The starting design is a minibinder of 83 residues, a small helical protein posed against a plasmid stabilization protein from an unclassified member of the Flavobacteriales. Every structure and every binding outcome described here is a computed estimate, and none has been measured.

The target sequence is: MKYNFKLEFNPQIHTDIQHQVDYYKKETKSHVLGKRFAKTVKKEVLRLKKYALQYEVKYDDIRCLPIPKFPFRAHYSVNEKNNTVKVEAIISTSQSPDKWVKK

The starting design is: MLSKEEVEKKFKRFQKLLAKFIENPKDKDNLQSAVASFLEDNQEFVIENKDKLIELVEKQIKDKKSREYLIANLEFMAIDEDD

A model of the two together, with the target as the first chain:
Amino acid sequence: MKYNFKLEFNPQIHTDIQHQVDYYKKETKSHVLGKRFAKTVKKEVLRLKKYALQYEVKYDDIRCLPIPKFPFRAHYSVNEKNNTVKVEAIISTSQSPDKWVKK
Amino acid sequence: MLSKEEVEKKFKRFQKLLAKFIENPKDKDNLQSAVASFLEDNQEFVIENKDKLIELVEKQIKDKKSREYLIANLEFMAIDEDD
């Protein structure tokens, strides 16, 4: 473990996760898949404390973290000046995604 | 499971962090980092007490941007990993 970053979260993250949890609940009539999605997102995003630099910048200052088993990526930036990762959005890979616009 | 005594101590520590946040608005980045570290180090406590912790932030943090940041951290850390 070579480095620890501080994690910050755009409020958009809660909305993104809850939206998809609600979608899975509606489509499967069960909480199971949505809970697994949220759990997987949390587990993988927390790894950015140590591994944030493993993913190359894709656009502007944003890197993308794939979410295992789900067609989603976490879009995040790294501020090396203050050692902070900001997680900006959880976006589907199965759509034609535009760049996430900072707010 | 956390004991009643452990829960009370963690609430007191969280309250101290919020008080420092209110008293030291110029030191916002350091205080946000301290709160984030506390939440990460105390995930079981956060999961079990999410609603009360959010209530404390809503009642005490007047700056909208800071309040939203703290609540986003609480909600993310309160995601339950047990299955």

The binder sits across two helices of the target and the edge of a nearby strand. Its fourth helix supplies most of the contact. Phe76 lies among the target's Phe9, Ile13, Ile17, Lys42 and Val45, and Met77 rests on Phe9 and Leu46 while its backbone hydrogen-bonds to Lys42. Tyr69 lies against Glu8, Ala72 against Pro11 and Asn73 against Phe9, and Glu75 both touches and hydrogen-bonds to His14. The loop after this helix meets a lysine-rich stretch: Ile79 covers Ala38 and Lys42, Glu81 lies over Lys39 and Lys42, and Asp83 forms a salt bridge with Lys39. On the other side, Glu40 of helix 2 pairs with Lys49, and Gln43 of helix 3 hydrogen-bonds to Lys42. This design is the first incumbent, the one against which each new design is compared.

The first design carries four mutations: arginine in place of Gln32, phenylalanine in place of Ile79, aspartate in place of Glu81 and leucine in place of Asp83. Gln32, in helix 2, only grazes the target's Glu8, whereas the three loop residues all engage Lys39 or Lys42. Predicted binding is weaker, and the incumbent stays. The model does not settle on a placement for the new side chains, so their contacts cannot be read. Leucine cannot replace the charge that Asp83 offers Lys39, which may contribute, but the four mutations are not separated.

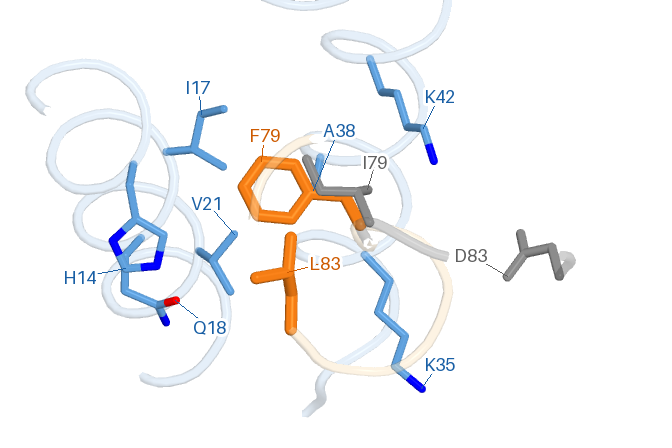
Phenylalanine in place of Ile79 and leucine in place of Asp83, near the target's Ile17, Ala38 and Lys42, with the old side chains gray, the new ones orange and the target's residues blue. Only one of the repeated predictions is pictured each time, with dashes for its possible hydrogen bonds; the description keeps to bonds found in a majority of the models.

The next design has aspartate in place of Glu68, serine in place of Ala72, tyrosine in place of Phe76 and aspartate in place of Ile79. The first three sites are in helix 4, where Glu68 makes slight contact with Pro11, Ala72 lies on Pro11, and Phe76 fills the apolar patch around Ile13 and Ile17. Ile79 covers Ala38 and Lys42 from the loop. This design also has weaker predicted binding than the incumbent, which is kept. The new side chains again have no reliable placement. Three of the mutations put polar groups where apolar ones had been, a plausible cost beside the target's isoleucines, though no single mutation can be blamed.

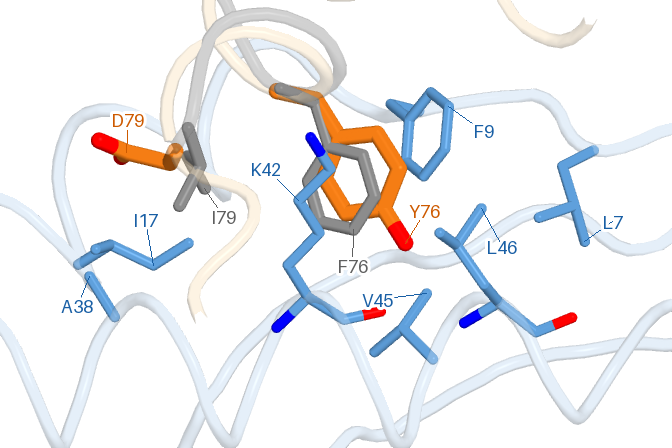
Tyrosine in place of Phe76 and aspartate in place of Ile79, laid onto the earlier design's pose near the target's Phe9, Ile17, Ala38 and Lys42.

Tyrosine in place of Phe76 is then made alone. The phenylalanine touches the target's Phe9, Ile13, Ile17, Lys42 and Val45, and the mutation keeps the ring while adding a hydroxyl. The incumbent holds its place, since predicted binding is weaker with tyrosine. The pose is too uncertain to show what the new ring touches. The likely reason is polarity: a hydroxyl is poorly suited to surroundings made largely of apolar side chains.

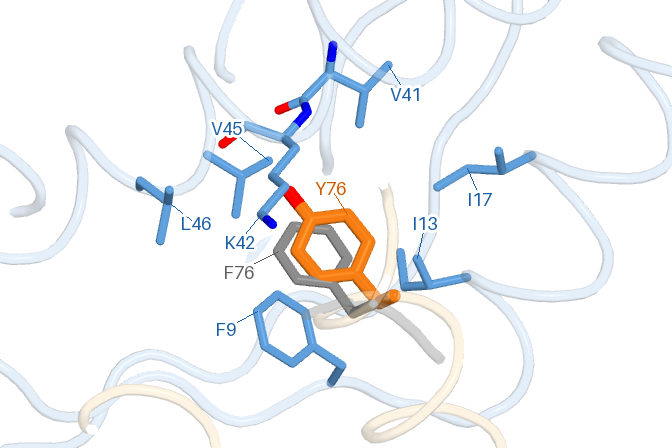
Tyrosine in place of Phe76, beside the target's Phe9, Ile13, Ile17 and Val45.

At the loop position, valine in place of Ile79 is a small change that stays apolar. The isoleucine lies against Ala38 and Lys42, and its backbone hydrogen-bonds to Lys42. With valine, predicted binding is weaker and the incumbent is unchanged. No dependable set of new contacts emerges. Valine is the smaller side chain, so it probably covers less of the surface around Ala38.

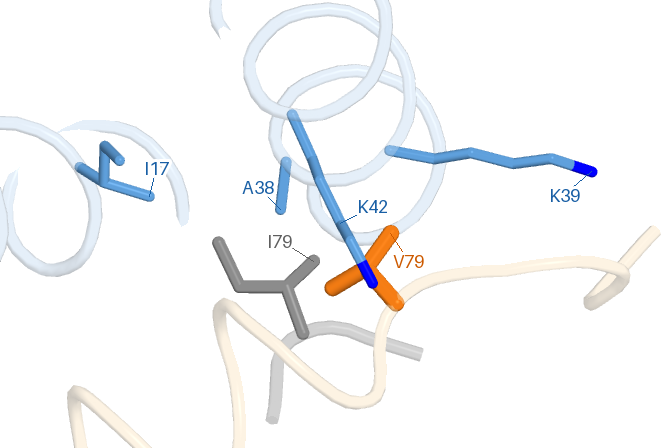
Valine in place of Ile79, near the target's Ala38, Lys39 and Lys42.

Leucine in place of Asn73 tests a greasier side chain in helix 4, where the asparagine rests on the target's Phe9. Predicted binding is about the same, and the incumbent is retained. Leu73 still rests on Phe9, while the binder's Asp29 now comes close to Glu8, a residue of like charge. That repulsion may offset whatever the apolar side chain adds.

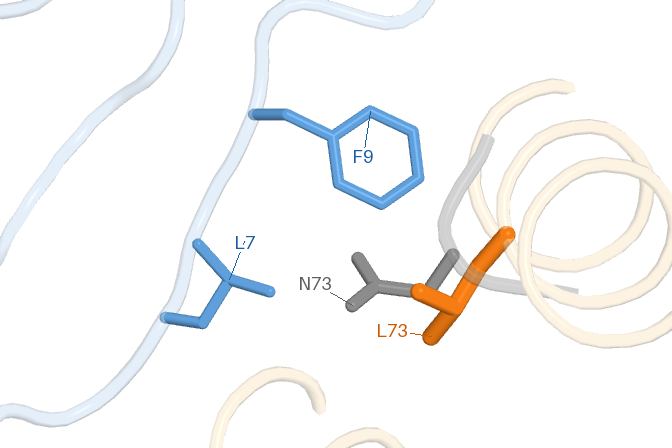
Leucine in place of Asn73, beside the target's Leu7 and Phe9.

Threonine in place of Glu81 removes a negative charge from the loop. The glutamate lies over Lys39 and Lys42, and its backbone hydrogen-bonds to Lys39. Predicted binding is stronger, so this design becomes the incumbent. Thr81 still covers both lysines, but the backbone hydrogen bond is gone, as is the one between the binder's Glu75 and His14. These contacts do not explain the gain.

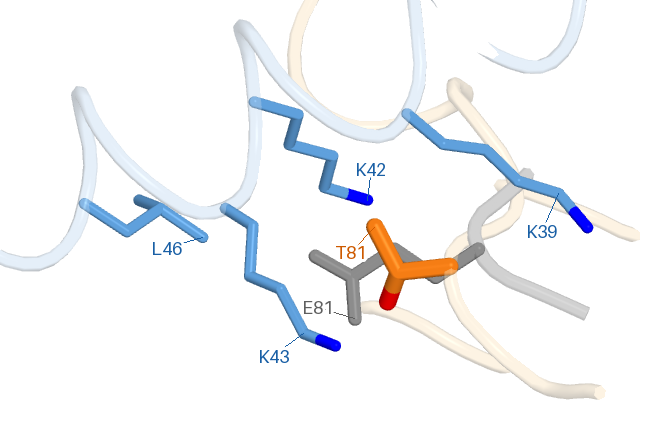
Threonine in place of Glu81, near the target's Lys39, Lys42 and Lys43.

In helix 2, serine in place of Glu40 removes another acidic side chain, one that lies against Lys49 and forms a salt bridge with it. Here too predicted binding is stronger, and the mutation is carried forward. Ser40 touches Leu7 and Lys49, and its backbone hydrogen-bonds to Lys49. The neighboring Asp41 takes over the salt bridge, Ser33 now meets Glu8, and Ala72 meets His14. Phe76 loses Ile13 but, in this incumbent, also reaches His14 and Val41. The smaller serine probably allows a closer fit without giving up the charge pairing.

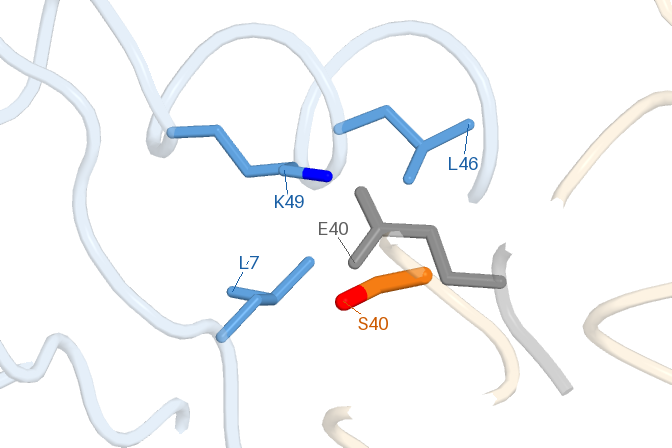
Serine in place of Glu40, beside the target's Leu7 and Lys49.

Methionine in place of Phe76 exchanges an aromatic side chain for a flexible apolar one. In the incumbent, the phenylalanine touches Phe9, His14, Ile17, Val41, Lys42 and Val45. Predicted binding is essentially level, and the incumbent remains. Met76 touches only Phe9, Ile13 and Ile17, but elsewhere Tyr69 gains a hydrogen bond to Glu8, Ala36 reaches Glu8, and Ala72 moves from His14 to Pro11. Ser33 loses Glu8, and Ile79 loses Lys39. Methionine is apolar like phenylalanine, which may be why this patch tolerates it.

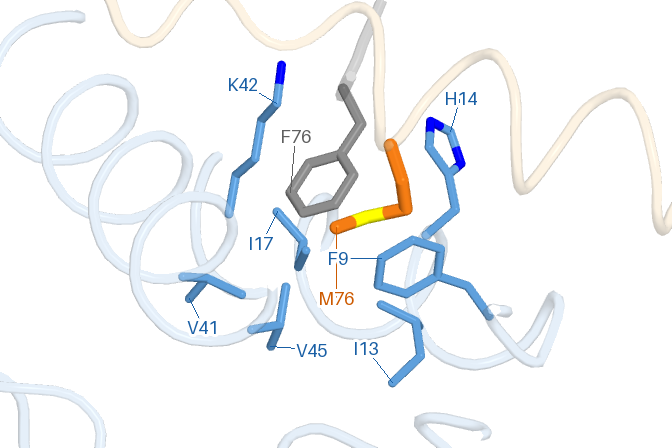
Methionine in place of Phe76, among the target's Phe9, Ile13, His14 and Ile17.

Glutamate in place of Asp80 lengthens a loop side chain without changing its charge. The aspartate has only marginal contact with Lys39. The longer acid gives weaker predicted binding, and the incumbent stands. Glu80 has the same marginal contact with Lys39, so the contacts offer no explanation.

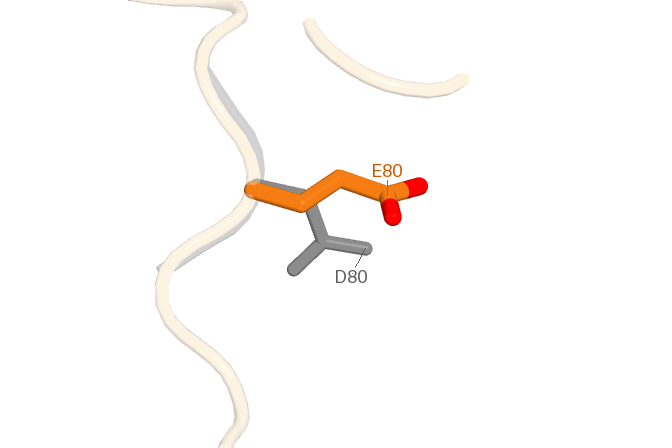
Glutamate in place of Asp80, with no target residue close enough to be drawn.

Another design combines tyrosine in place of Ser40, isoleucine in place of Ala72, tyrosine in place of Phe76 and serine in place of Asp83. Ser40 touches Leu7 and Lys49, Ala72 touches His14, Phe76 occupies its apolar patch, and Asp83 pairs with Lys39. Predicted binding is much weaker, leaving the incumbent in place. None of the four new side chains has a trustworthy position. Tyrosine and isoleucine are far bulkier than the serine and alanine they replace, so crowding is a reasonable suspicion, but the separate effects are unknown.

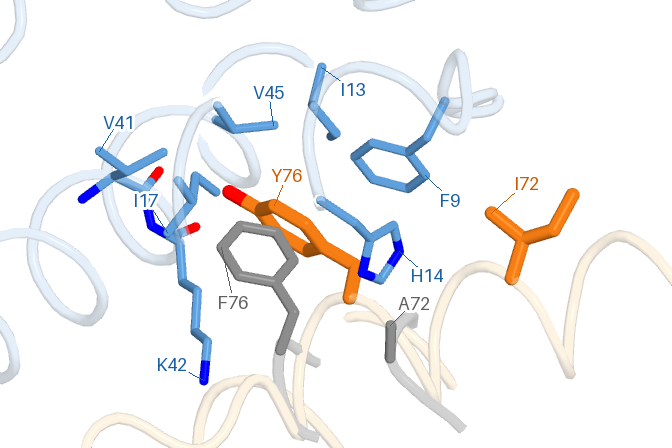
Tyrosine in place of Phe76 and isoleucine in place of Ala72, near the target's Ile13, His14, Ile17 and Val45.

The design that follows has aspartate in place of Lys4, asparagine in place of Ser33, aspartate in place of Gln43 and proline in place of Asp80. Lys4, in helix 1, has no lasting contact with the target. Ser33 lies against Glu8, Gln43 hydrogen-bonds to Lys42 and touches Leu46, and Asp80 is at the margin near Lys39. Predicted binding is about the same, so nothing is carried forward. Asp43 forms a salt bridge with Lys42 but gives up Leu46, Asn33 keeps Glu8, and Asp82 replaces Asp83 as the partner of Lys39. The added charge pairing may be balanced by the lost apolar contact.

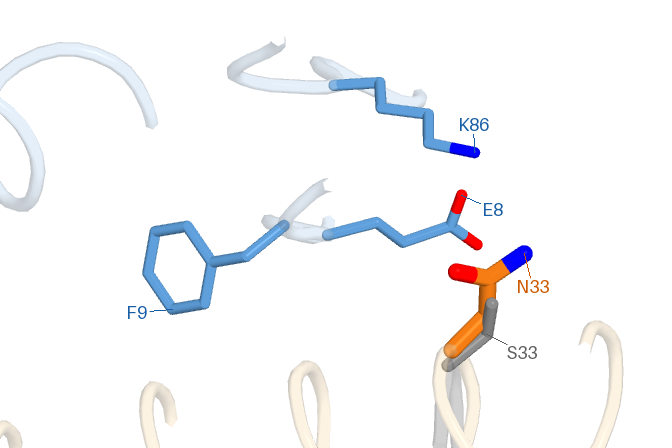
Asparagine in place of Ser33, near the target's Glu8, Phe9 and Lys86.

Aspartate in place of Gln43 returns alongside lysine in place of Gln32, isoleucine in place of Ala36 and methionine in place of Phe76. Gln32 has no lasting contact with the target, Ala36 sits at the fringe of Leu7 and Glu8, and Gln43 and Phe76 have the contacts already described. Predicted binding is much weaker, and the incumbent survives. Yet Asp43 pairs with Lys42, Ile36 lies on Glu8, and Tyr69 and Asn73 gain hydrogen bonds to Glu8 and to the backbone of Phe9. An apolar isoleucine is a poor match for a charged glutamate, which may matter, but the contacts alone do not account for so large a loss.

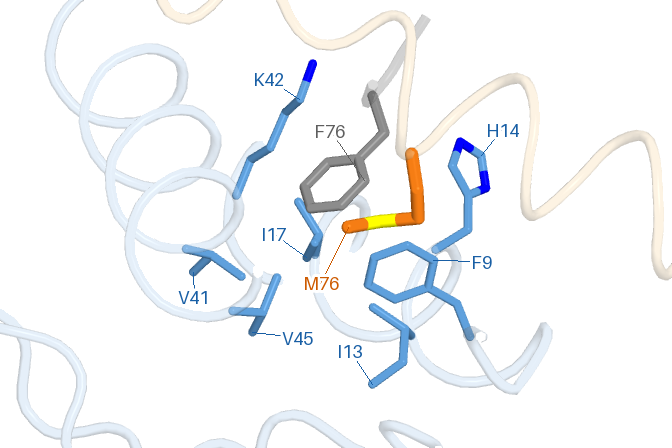
Methionine in place of Phe76, near the target's Phe9, Ile13 and Ile17.

Isoleucine in place of Met77 is a single mutation in helix 4. The methionine touches Phe9 and Leu46, and its backbone hydrogen-bonds to Lys42. Predicted binding is much weaker, and the incumbent is kept. Ile77 retains the backbone hydrogen bond but loses both side-chain contacts. The shorter isoleucine probably cannot reach the surfaces that methionine covers.

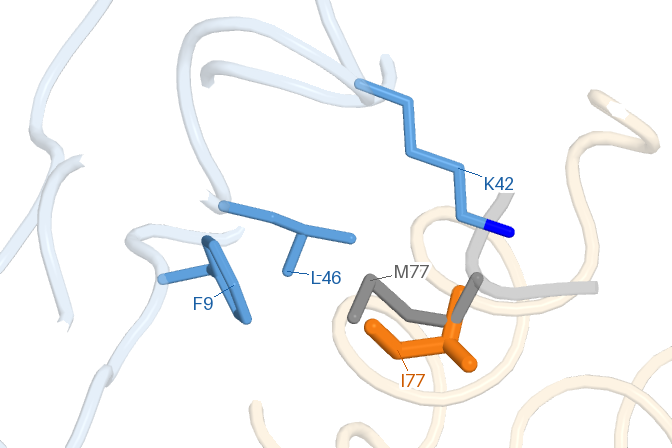
Isoleucine in place of Met77, beside the target's Phe9, Lys42 and Leu46.

A further design joins lysine in place of Glu23, threonine in place of Pro25, aspartate in place of Gln43 and methionine in place of Phe76. Glu23 and Pro25 have no lasting contact with the target, Gln43 engages Lys42 and Leu46, and Phe76 fills the apolar patch. Predicted binding is stronger, and all four mutations enter the new incumbent. Asp43 both touches and pairs with Lys42, while Met76 holds Phe9, Ile13 and Ile17. Ser40 hydrogen-bonds to the backbone of Leu7, and Tyr69 to Glu8. The opposite charges of Asp43 and Lys42 may help, but the gain belongs to the combination.

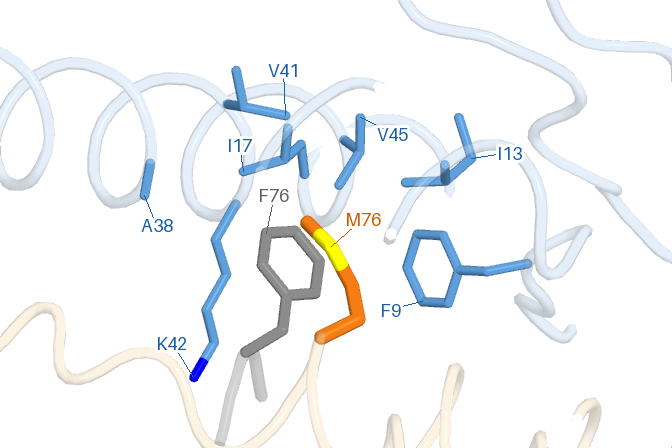
Methionine in place of Phe76, among the target's Phe9, Ile13, Ile17 and Val45.

Four larger or recharged side chains come next: tyrosine in place of Asp43, glutamate in place of Ile47, isoleucine in place of Ala72 and leucine in place of Glu75. Asp43 pairs with Lys42, Ile47 brushes the same lysine, Ala72 lies on Pro11, and Glu75 lies on His14. Predicted binding is much weaker, and the incumbent stays. Tyr43 covers Lys42 and Leu46, Glu47 takes over the salt bridge, Ile72 touches Pro11 and His14, and Leu75 keeps His14. However, Ser40 loses its hydrogen bond to the backbone of Leu7, and Tyr69 loses Pro11. The added bulk may disturb these neighbors, though the mutations cannot be told apart.

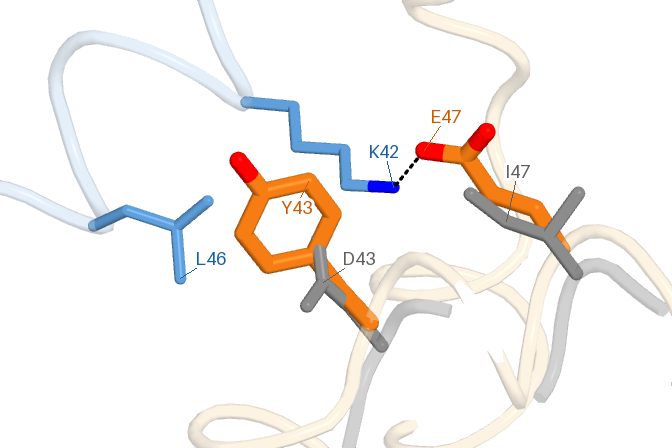
Tyrosine in place of Asp43 and glutamate in place of Ile47, near the target's Lys42 and Leu46.

Glutamate in place of Asn24, glutamine in place of Leu31, valine in place of Phe45 and proline in place of Asp80 are made together. The first three sites have no lasting contact with the target, and Asp80 is only marginally near Lys39. Predicted binding is stronger, and the design replaces the incumbent. Pro80 stays at the same margin, Tyr69 gains Phe9, and Thr81 loses Lys43. Such small changes at the interface do not explain the improvement.

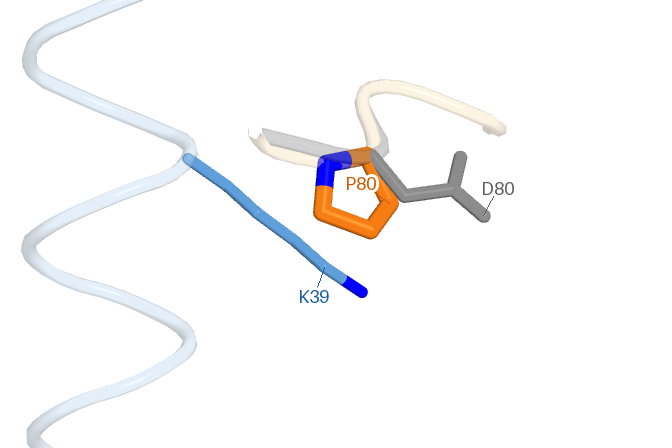
Proline in place of Asp80, near the target's Lys39.

That last design is the overall best, and its predicted binding is much stronger than that of the starting design.

The final design is: MLSKEEVEKKFKRFQKLLAKFIKETKDKDNQQSAVASFLSDNDEVVIENKDKLIELVEKQIKDKKSREYLIANLEMMAIPTDD

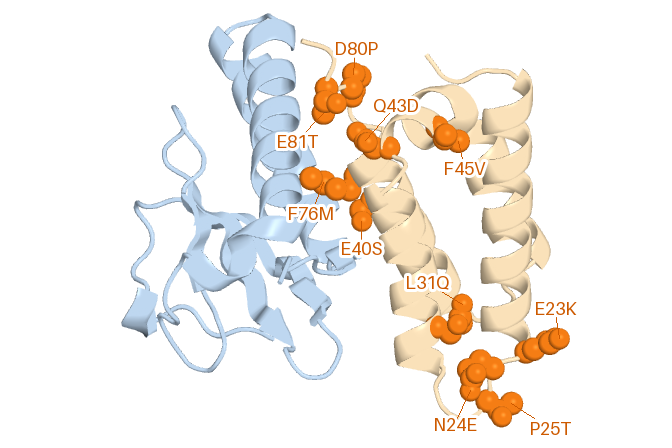
The whole final complex, with the target pale blue, the binder pale orange and the side chains that differ from the starting design shown as orange spheres.

Taken together, the predictions favor a binder whose fourth helix presents apolar side chains to Phe9, Ile13, Ile17 and Leu46. Position 76 accepts phenylalanine or methionine, while tyrosine is best avoided. Position 77 wants methionine, since isoleucine alone costs much of the predicted binding. In the following loop, Ile79 is preferred to valine, and neither phenylalanine nor aspartate fares well there in combination.

Small side chains suit the flanks. Serine at position 40 is favored over glutamate, and Ala72 is worth keeping, as its replacements appear only in combinations with weaker predicted binding. Near Glu8, the final model has hydrogen bonds from Ser33 and Tyr69. Isoleucine at position 36 is a doubtful choice, judged from one combination.

The target's lysines invite acidic partners, and the final model pairs Asp41 with Lys49, Asp43 with Lys42 and Asp82 with Lys39. The case for Asp43 is tentative, because it is never tested alone and its combinations range from much weaker to stronger predicted binding. Nor is every acid near a lysine useful: threonine is favored over Glu81, and glutamate at position 80 weakens predicted binding. Proline at position 80 is acceptable in combination, but its own effect is unresolved, as are those of the mutations far from the interface.